The starting design is a nanobody modelled against NrdH-redoxin from Salinicoccus.

Target: MNKKVNVVVWEKQDCPYCEEVKRYLTDNGFEYRTVDISRHEALREVLLIKYGVDDVPVVEIGFGNRFDAVTEMGIPKLEKTIRHYRMSN

Starting nanobody: EVQLQASGGGFVQPGGSLRLSCAASGYTISDDVMGWFRQAPGKEREFVSAIGAGSSTSTYYADSVKGRFTISRDNSKNTVYLQMNSLRAEDTATYYCAPLNGEQVWRILYDSDYWGQGTQVTVSS

Modelled complex:
Amino acid sequence: MNKKVNVVVWEKQDCPYCEEVKRYLTDNGFEYRTVDISRHEALREVLLIKYGVDDVPVVEIGFGNRFDAVTEMGIPKLEKTIRHYRMSN
Amino acid sequence: EVQLQASGGGFVQPGGSLRLSCAASGYTISDDVMGWFRQAPGKEREFVSAIGAGSSTSTYYADSVKGRFTISRDNSKNTVYLQMNSLRAEDTATYYCAPLNGEQVWRILYDSDYWGQGTQVTVSS
């Protein structure tokens, strides 16, 4: 086991898909942190500037200060991206 | 490790101006969206402004500072600036800068040990 991947879920309250993403991460042994944009609505603009989206969930996956982002709906998209990091050394 | 140093704070009268700087070492700030947050005593940390990566001209400002604050970037100095004009008492806070990825945003918003990384602005009325 080399580096532990850094996972952050940008989420909002009352978001069933956000819960589905978090459940997937937990079931697959990923630790993650969350940023709740419901309490910081201006952060939607950060997502827009950074990733061209203004809604959540957005999952950032990476090491140190380098991150890939999953902005599209669907667990298969998340799994494809995060498996790359599981297989990296 | 990324090291970001916010500076330029101080005491100023209402209506005054200050310019904050965010200088990085071990990190090239042009690669990321950069932002400013602030926290007043007894208040939650709040987002102030952001500027897009690289040559992007995209900027964002919280409604409470729009029209008074200007974020800018000088990539040759590896530095982001926040020009604060028409300062008001409610702008009194510790100001923090960071690259806006989820880990750093999480630390700014939720890590109570982050407080030593900012610069104090006090607007005295």

Numbering is sequential along each chain, not an antibody scheme. The binder's framework residues F37, F47 and Y60 cover the target's helical face around A42, L43 and V46, while CDR1 reaches target I49, K50 and N65. CDR3 runs from that helix across the target's strands, meeting W10, R33, V35, E60 and F67. All structures and binding changes here are computed, not measured in the lab.

## Trial 1: Y27N

Y27 in CDR1 rests against target N65. Y27N is predicted to leave binding about as it is. The asparagine makes no lasting contact and binder D32 loses its salt bridge to target K50, so neither interaction seems essential. The starting design stays.

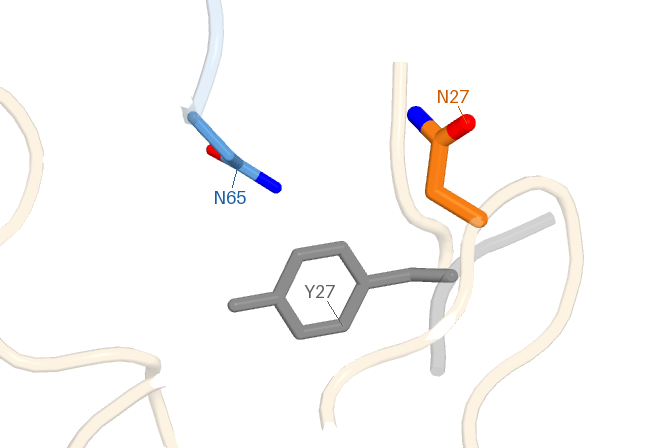
Y27N beside target N65, with the old side chain gray, the new one orange and target residues blue. Dashes in these pictures mark polar contacts in a single prediction; the text goes by what most predictions agree on, which may be fewer bonds.

## Trial 2: Y27N, V33M, G52I, Q104L

Y27 touches target N65 and V33 lies against target I49 and K50, while G52 and Q104 graze target I49 and N65 respectively. Carrying all four mutations, the binder is predicted to bind far worse than the starting design. No reliable pose emerges. Y27N was tolerated alone, so the other three are the likelier suspects.

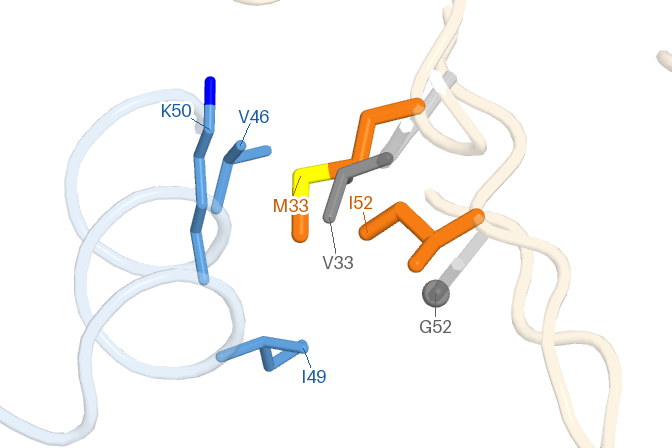
V33M and G52I with target V46, I49 and K50.

## Trial 3: L100D, N101H, G102S, Y110S

In CDR3, L100 contacts target V46, N101 target F67 and Y110 target V35. The backbones of L100 and G102 hydrogen-bond to target K50 and E60 respectively. The mutated sequence is expected to bind much more loosely, and its placement is uncertain. Replacing hydrophobic contacts with polar groups may contribute, but no single mutation can be blamed.

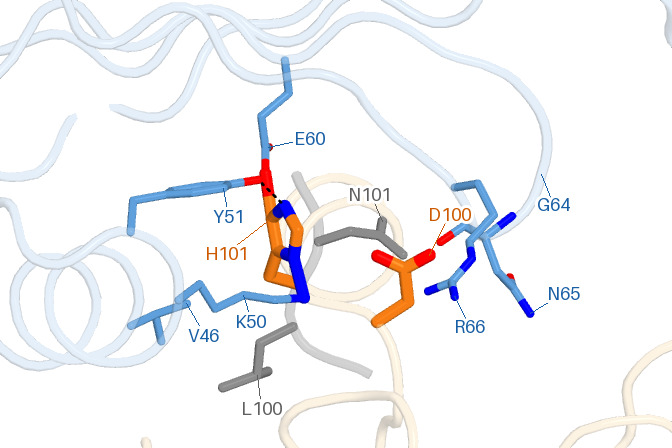
N101H and L100D with target residues including V46, K50, E60 and N65.

## Trial 4: D32P, G52V, L109I, Y110F

D32 forms a salt bridge with target K50, G52 skims target I49, L109 meets target H40 and Y110 meets target V35. Together, the mutations weaken predicted binding. The pose shifts: V52 gains contact with target I49, but P32 and I109 have no stable partner, F110 only brushes target T34, and binder F47 leaves target V46. The losses apparently outweigh the gain.

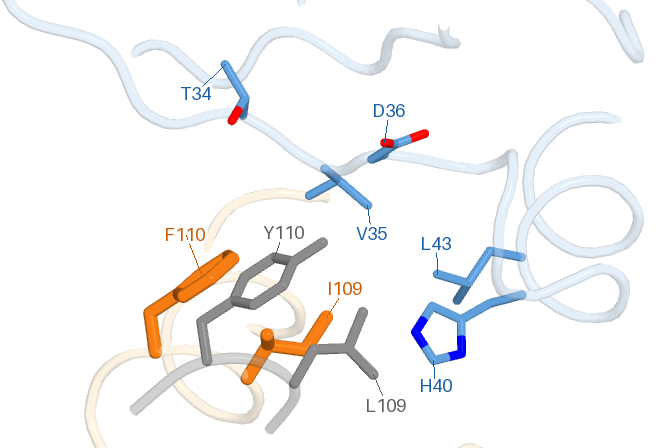
Y110F and L109I with target T34, V35, H40 and L43.

## Trial 5: V33E

V33 sits against target I49 and K50. Carrying V33E, the binder is predicted to bind better than the starting design. Glutamate keeps both contacts and takes over the salt bridge to target K50 from binder D32. It probably suits this spot because its carbon stem can pack while its tip pairs with the lysine. This becomes the best design so far.

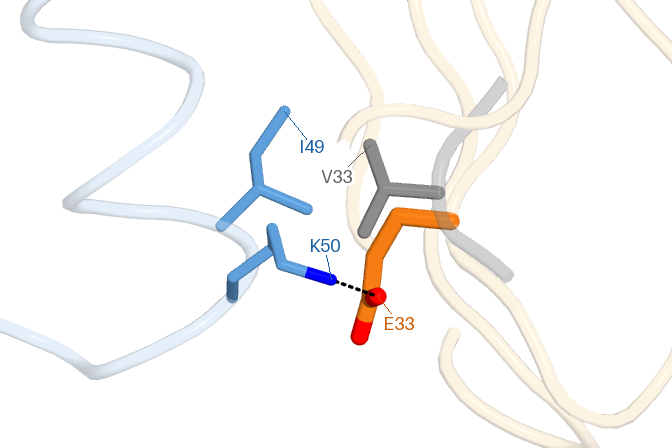
V33E with target I49 and K50.

## Trial 6: E103W

E103 hydrogen-bonds to target N6. The sequence containing E103W is predicted to bind more tightly. Tryptophan spreads over target N6, V8, R33 and F67, and binder D32, P99 and N101 gain interactions with target N65. A broad ring likely covers this partly hydrophobic strand surface better than a carboxylate does. E103W is carried forward.

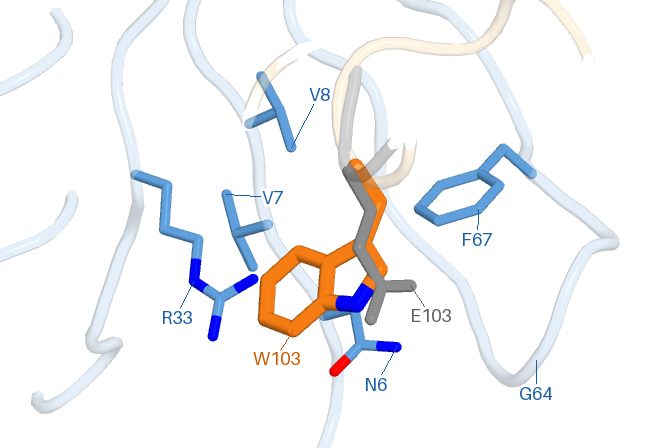
E103W with target residues including N6, V8, R33 and F67.

## Trial 7: S58K

S58 in CDR2 just reaches target I49. S58K leaves predicted binding essentially unchanged. The longer lysine lies against that isoleucine, but the added contact seems to be worth little, and the mutation is not adopted here.

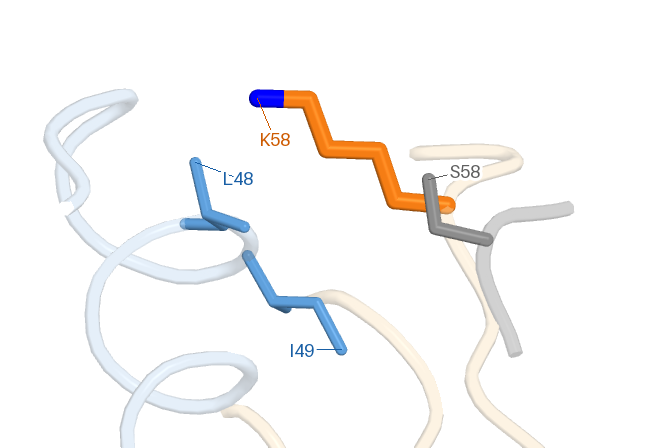
S58K with target L48 and I49.

## Trial 8: N101L

N101 hydrogen-bonds to target N65 and leans on target F67. With N101L, the binder is expected to bind far worse than the best design so far. Leucine touches target N65 but cannot hydrogen-bond through its side chain, and binder D32 and P99 also lose that residue. The amide probably organizes a small polar network.

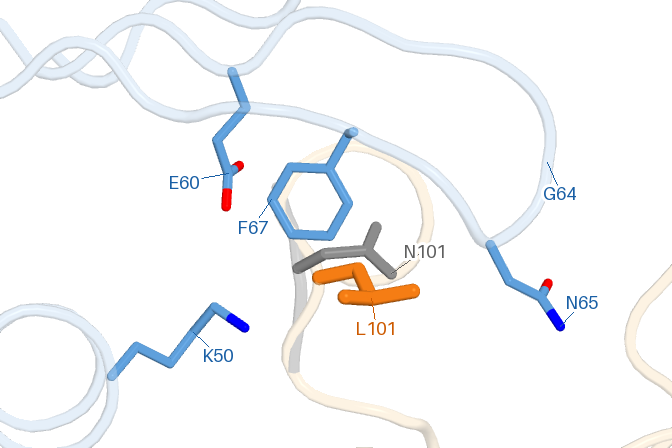
N101L with target residues including E60, N65 and F67.

## Trial 9: L100I

L100 presses on target V46, and its backbone hydrogen-bonds to target K50. The L100I sequence is predicted to bind much more loosely. Both interactions survive, so the contacts don't explain the drop. Isoleucine branches closer to the backbone, which might strain the loop.

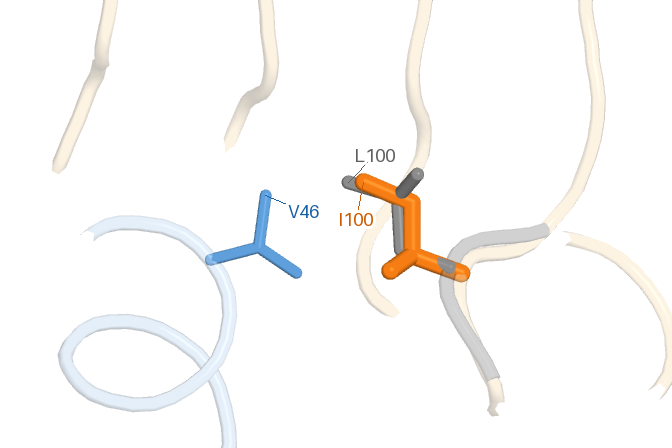
L100I with target V46.

## Trial 10: I29L, S58K, V105I, R107L

I29 has no regular target partner, S58 grazes target I49, V105 nestles among target W10, V35 and L43, and R107 brushes target R33. These mutations together strengthen predicted binding, and all four are carried forward.

I105 keeps valine's contacts and adds target V46, while K58 lies on target I49. L29 remains out of contact, and L107 still brushes target R33, now without a like charge. Fuller hydrophobic packing and less repulsion are both plausible reasons, but neither is isolated. S58K alone made little difference.

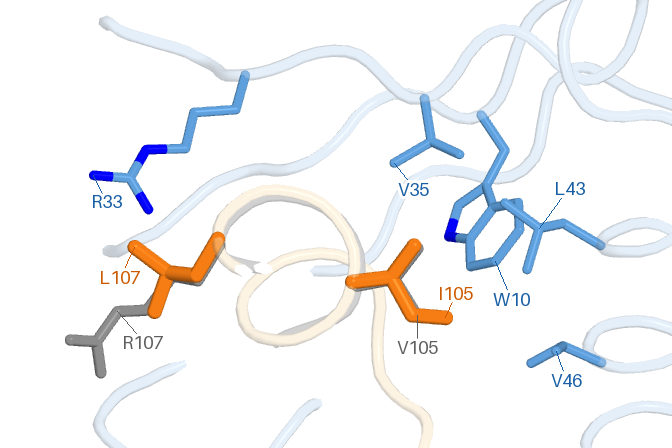
V105I and R107L with target W10, R33, V35, L43 and V46.

## Trial 11: I105E

I105 occupies the patch formed by target W10, V35, L43 and V46. Carrying I105E, the binder is predicted to bind far worse than the best design so far. It has no dependable pose, probably because burying a charge among these hydrophobic residues is costly.

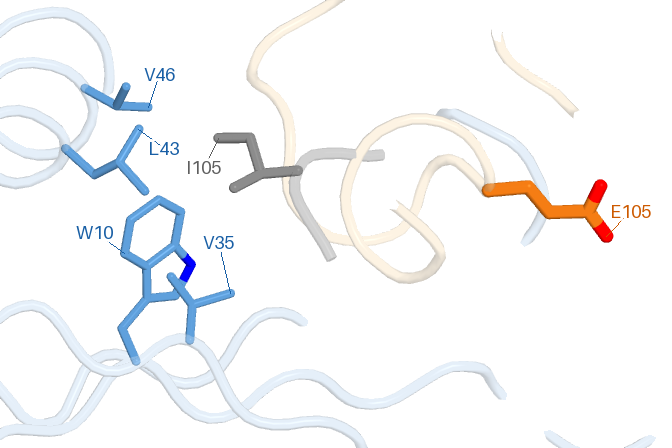
I105E, laid onto the earlier design's pose, with target W10, V35, L43 and V46.

## Trial 12: Y110M

Y110 now only skims target T34 and H40. The sequence containing Y110M is expected to bind more loosely. Methionine holds no consistent contact, although binder Y60 gains one with target A42. Such light contacts hardly explain the loss; the tyrosine may help support CDR3.

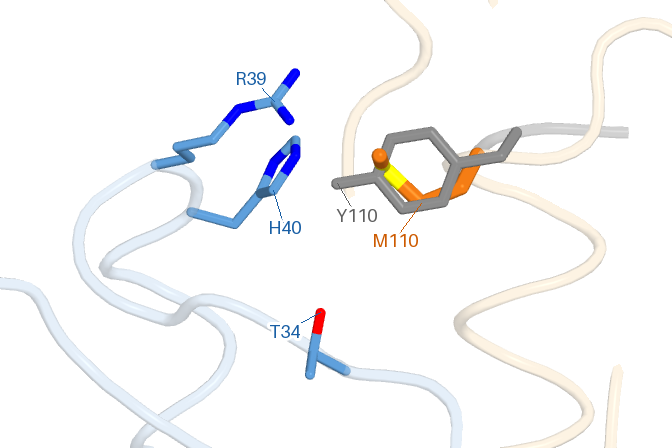
Y110M with target T34, R39 and H40.

## Trial 13: G102L

G102 hydrogen-bonds through its backbone to target E60. G102L greatly weakens predicted binding. That bond disappears, leucine meets target N65 and the pose shifts, separating binder E33, K58 and L100 from their packing partners on the target helix. The loop probably needs glycine's small size or flexibility here.

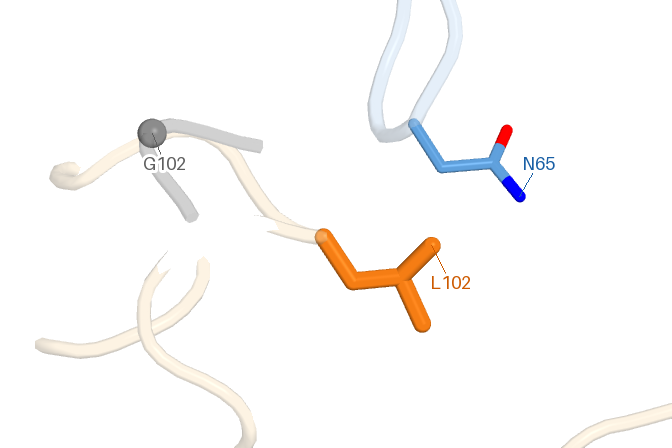
G102L with target N65, the old binder laid onto the new pose.

## Trial 14: D31E, N101W, W103L, W106Q

D31 grazes target R66, N101 engages target N65 and F67, W103 covers target N6, V8, R33 and F67, and W106 lies on target R33. With these mutations, the binder is predicted to bind far worse than the best design so far.

W101 contacts target K50, E60 and F67 but lacks the hydrogen bond to target N65. L103 misses target V8, Q106 stays on target R33 and E31 has no firm partner. The lost hydrogen bond echoes N101L, though the blame may be shared.

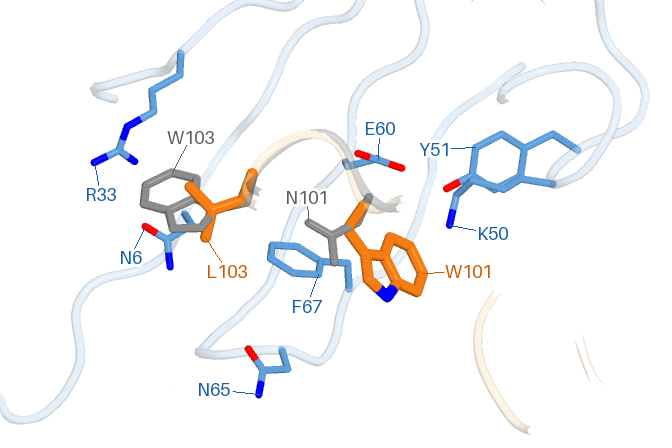
W103L and N101W with target residues including N6, R33, N65 and F67.

## Trial 15: K58E

K58 rests on target I49. The K58E sequence is predicted to bind with much the same tightness. Glutamate only skims target L48 and I49. Since reversing the charge matters so little, this position is probably peripheral, and K58 stays.

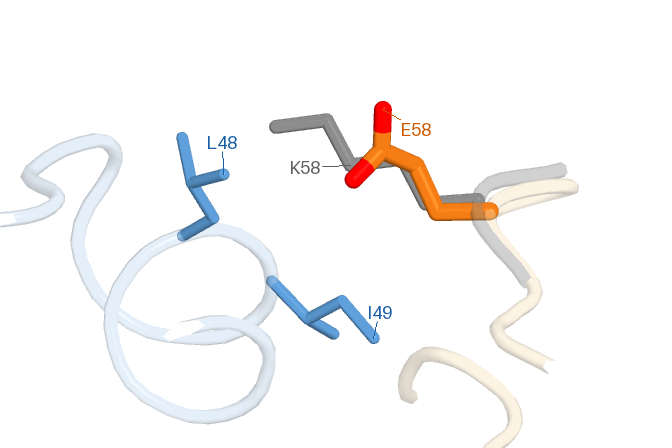
K58E with target L48 and I49.

## Trial 16: W103P

W103 spans target N6, V8, R33 and F67. W103P sharply weakens predicted binding. Proline keeps all but target R33, while binder E33 loses its salt bridge and binder I105 loses target L43. These more distant losses suggest that proline's constrained backbone disturbs the fit, besides its ring covering less surface.

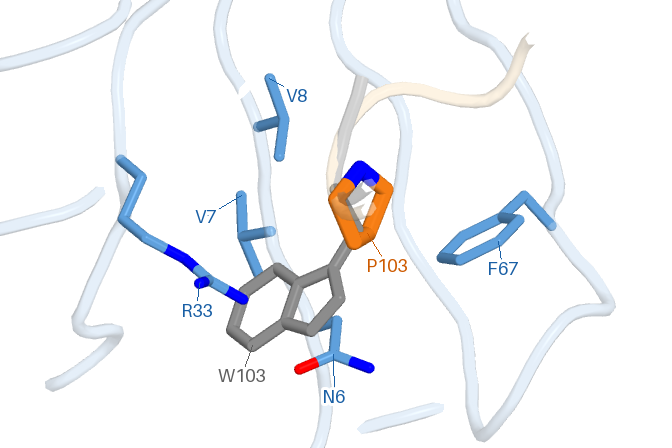
W103P with target residues including N6, V8, R33 and F67.

## Trial 17: D31E

D31 makes glancing contact with target R66. Carrying D31E, the binder is expected to bind like the best design so far. The longer acid finds no lasting partner and is not kept. This suggests that the loss in trial 14 comes from its CDR3 mutations.

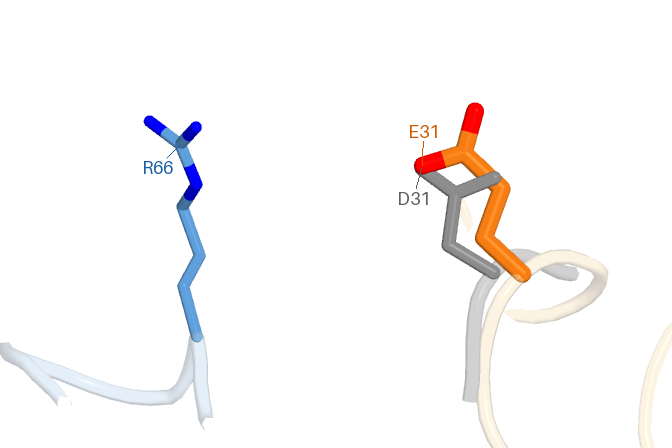
D31E with target R66.

## Trial 18: K58R

K58 lies against target I49. The sequence containing K58R is predicted to bind about as tightly. Arginine makes the same contact, and with serine, lysine and glutamate also tolerated, the site appears permissive. K58 remains.

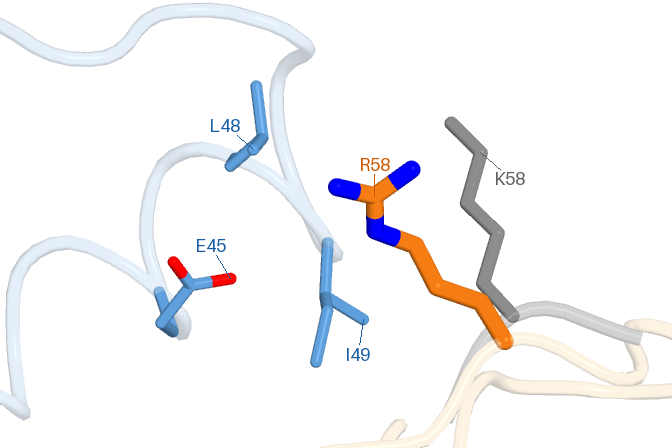
K58R with target E45, L48 and I49.

## Trial 19: P99Q

P99 lightly touches target N65. P99Q leaves predicted binding about where it is. Glutamine makes fuller contact with that residue, apparently without benefit, and is not carried forward.

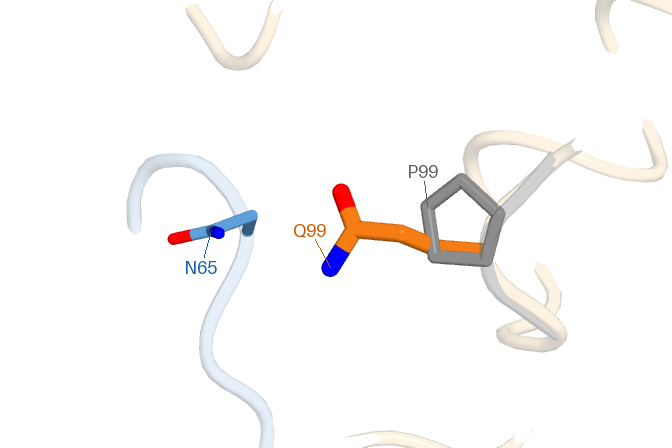
P99Q with target N65.

## The final design

The overall best is the design from trial 10, carrying I29L, V33E, S58K, E103W, V105I and R107L. It is predicted to bind far better than the start, with a confidently modelled interface.

Final nanobody: EVQLQASGGGFVQPGGSLRLSCAASGYTLSDDEMGWFRQAPGKEREFVSAIGAGSSTKTYYADSVKGRFTISRDNSKNTVYLQMNSLRAEDTATYYCAPLNGWQIWLILYDSDYWGQGTQVTVSS

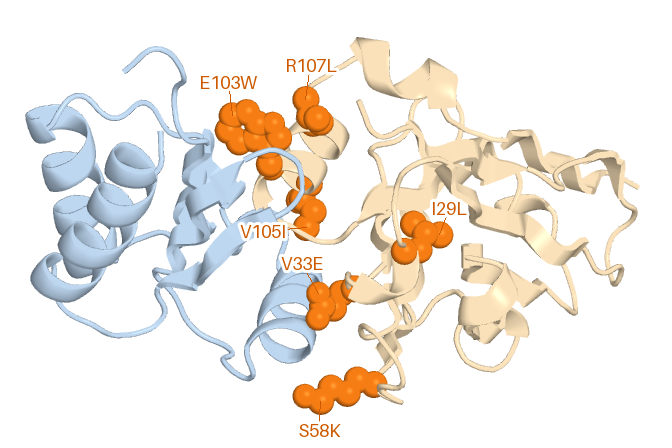
The final complex, with the target pale blue, the binder pale orange and side chains that differ from the start as orange spheres.

## What this target wants

The predictions favor a binder whose CDR3 bridges the target's helix and strands. That means a branched hydrophobic residue at 105 against target W10, V35, L43 and V46, and a broad aromatic at 103 over target N6, V8, R33 and F67. In CDR1, they favor glutamate at 33, which both packs and pairs with target K50. Framework F37 and F47 cover the helix, though neither was varied.

They also favor keeping leucine at 100 against target V46, asparagine at 101 for its hydrogen bond to target N65, glycine at 102 for its backbone bond to target E60, and tyrosine at 110. Position 58 is forgiving, and the single changes tried at 27, 31 and 99 matter little. The changes to avoid, by these predictions, are a negative charge at 105, proline at 103, bulk at 102, a hydrophobic replacement at 101 and even the conservative swap to isoleucine at 100.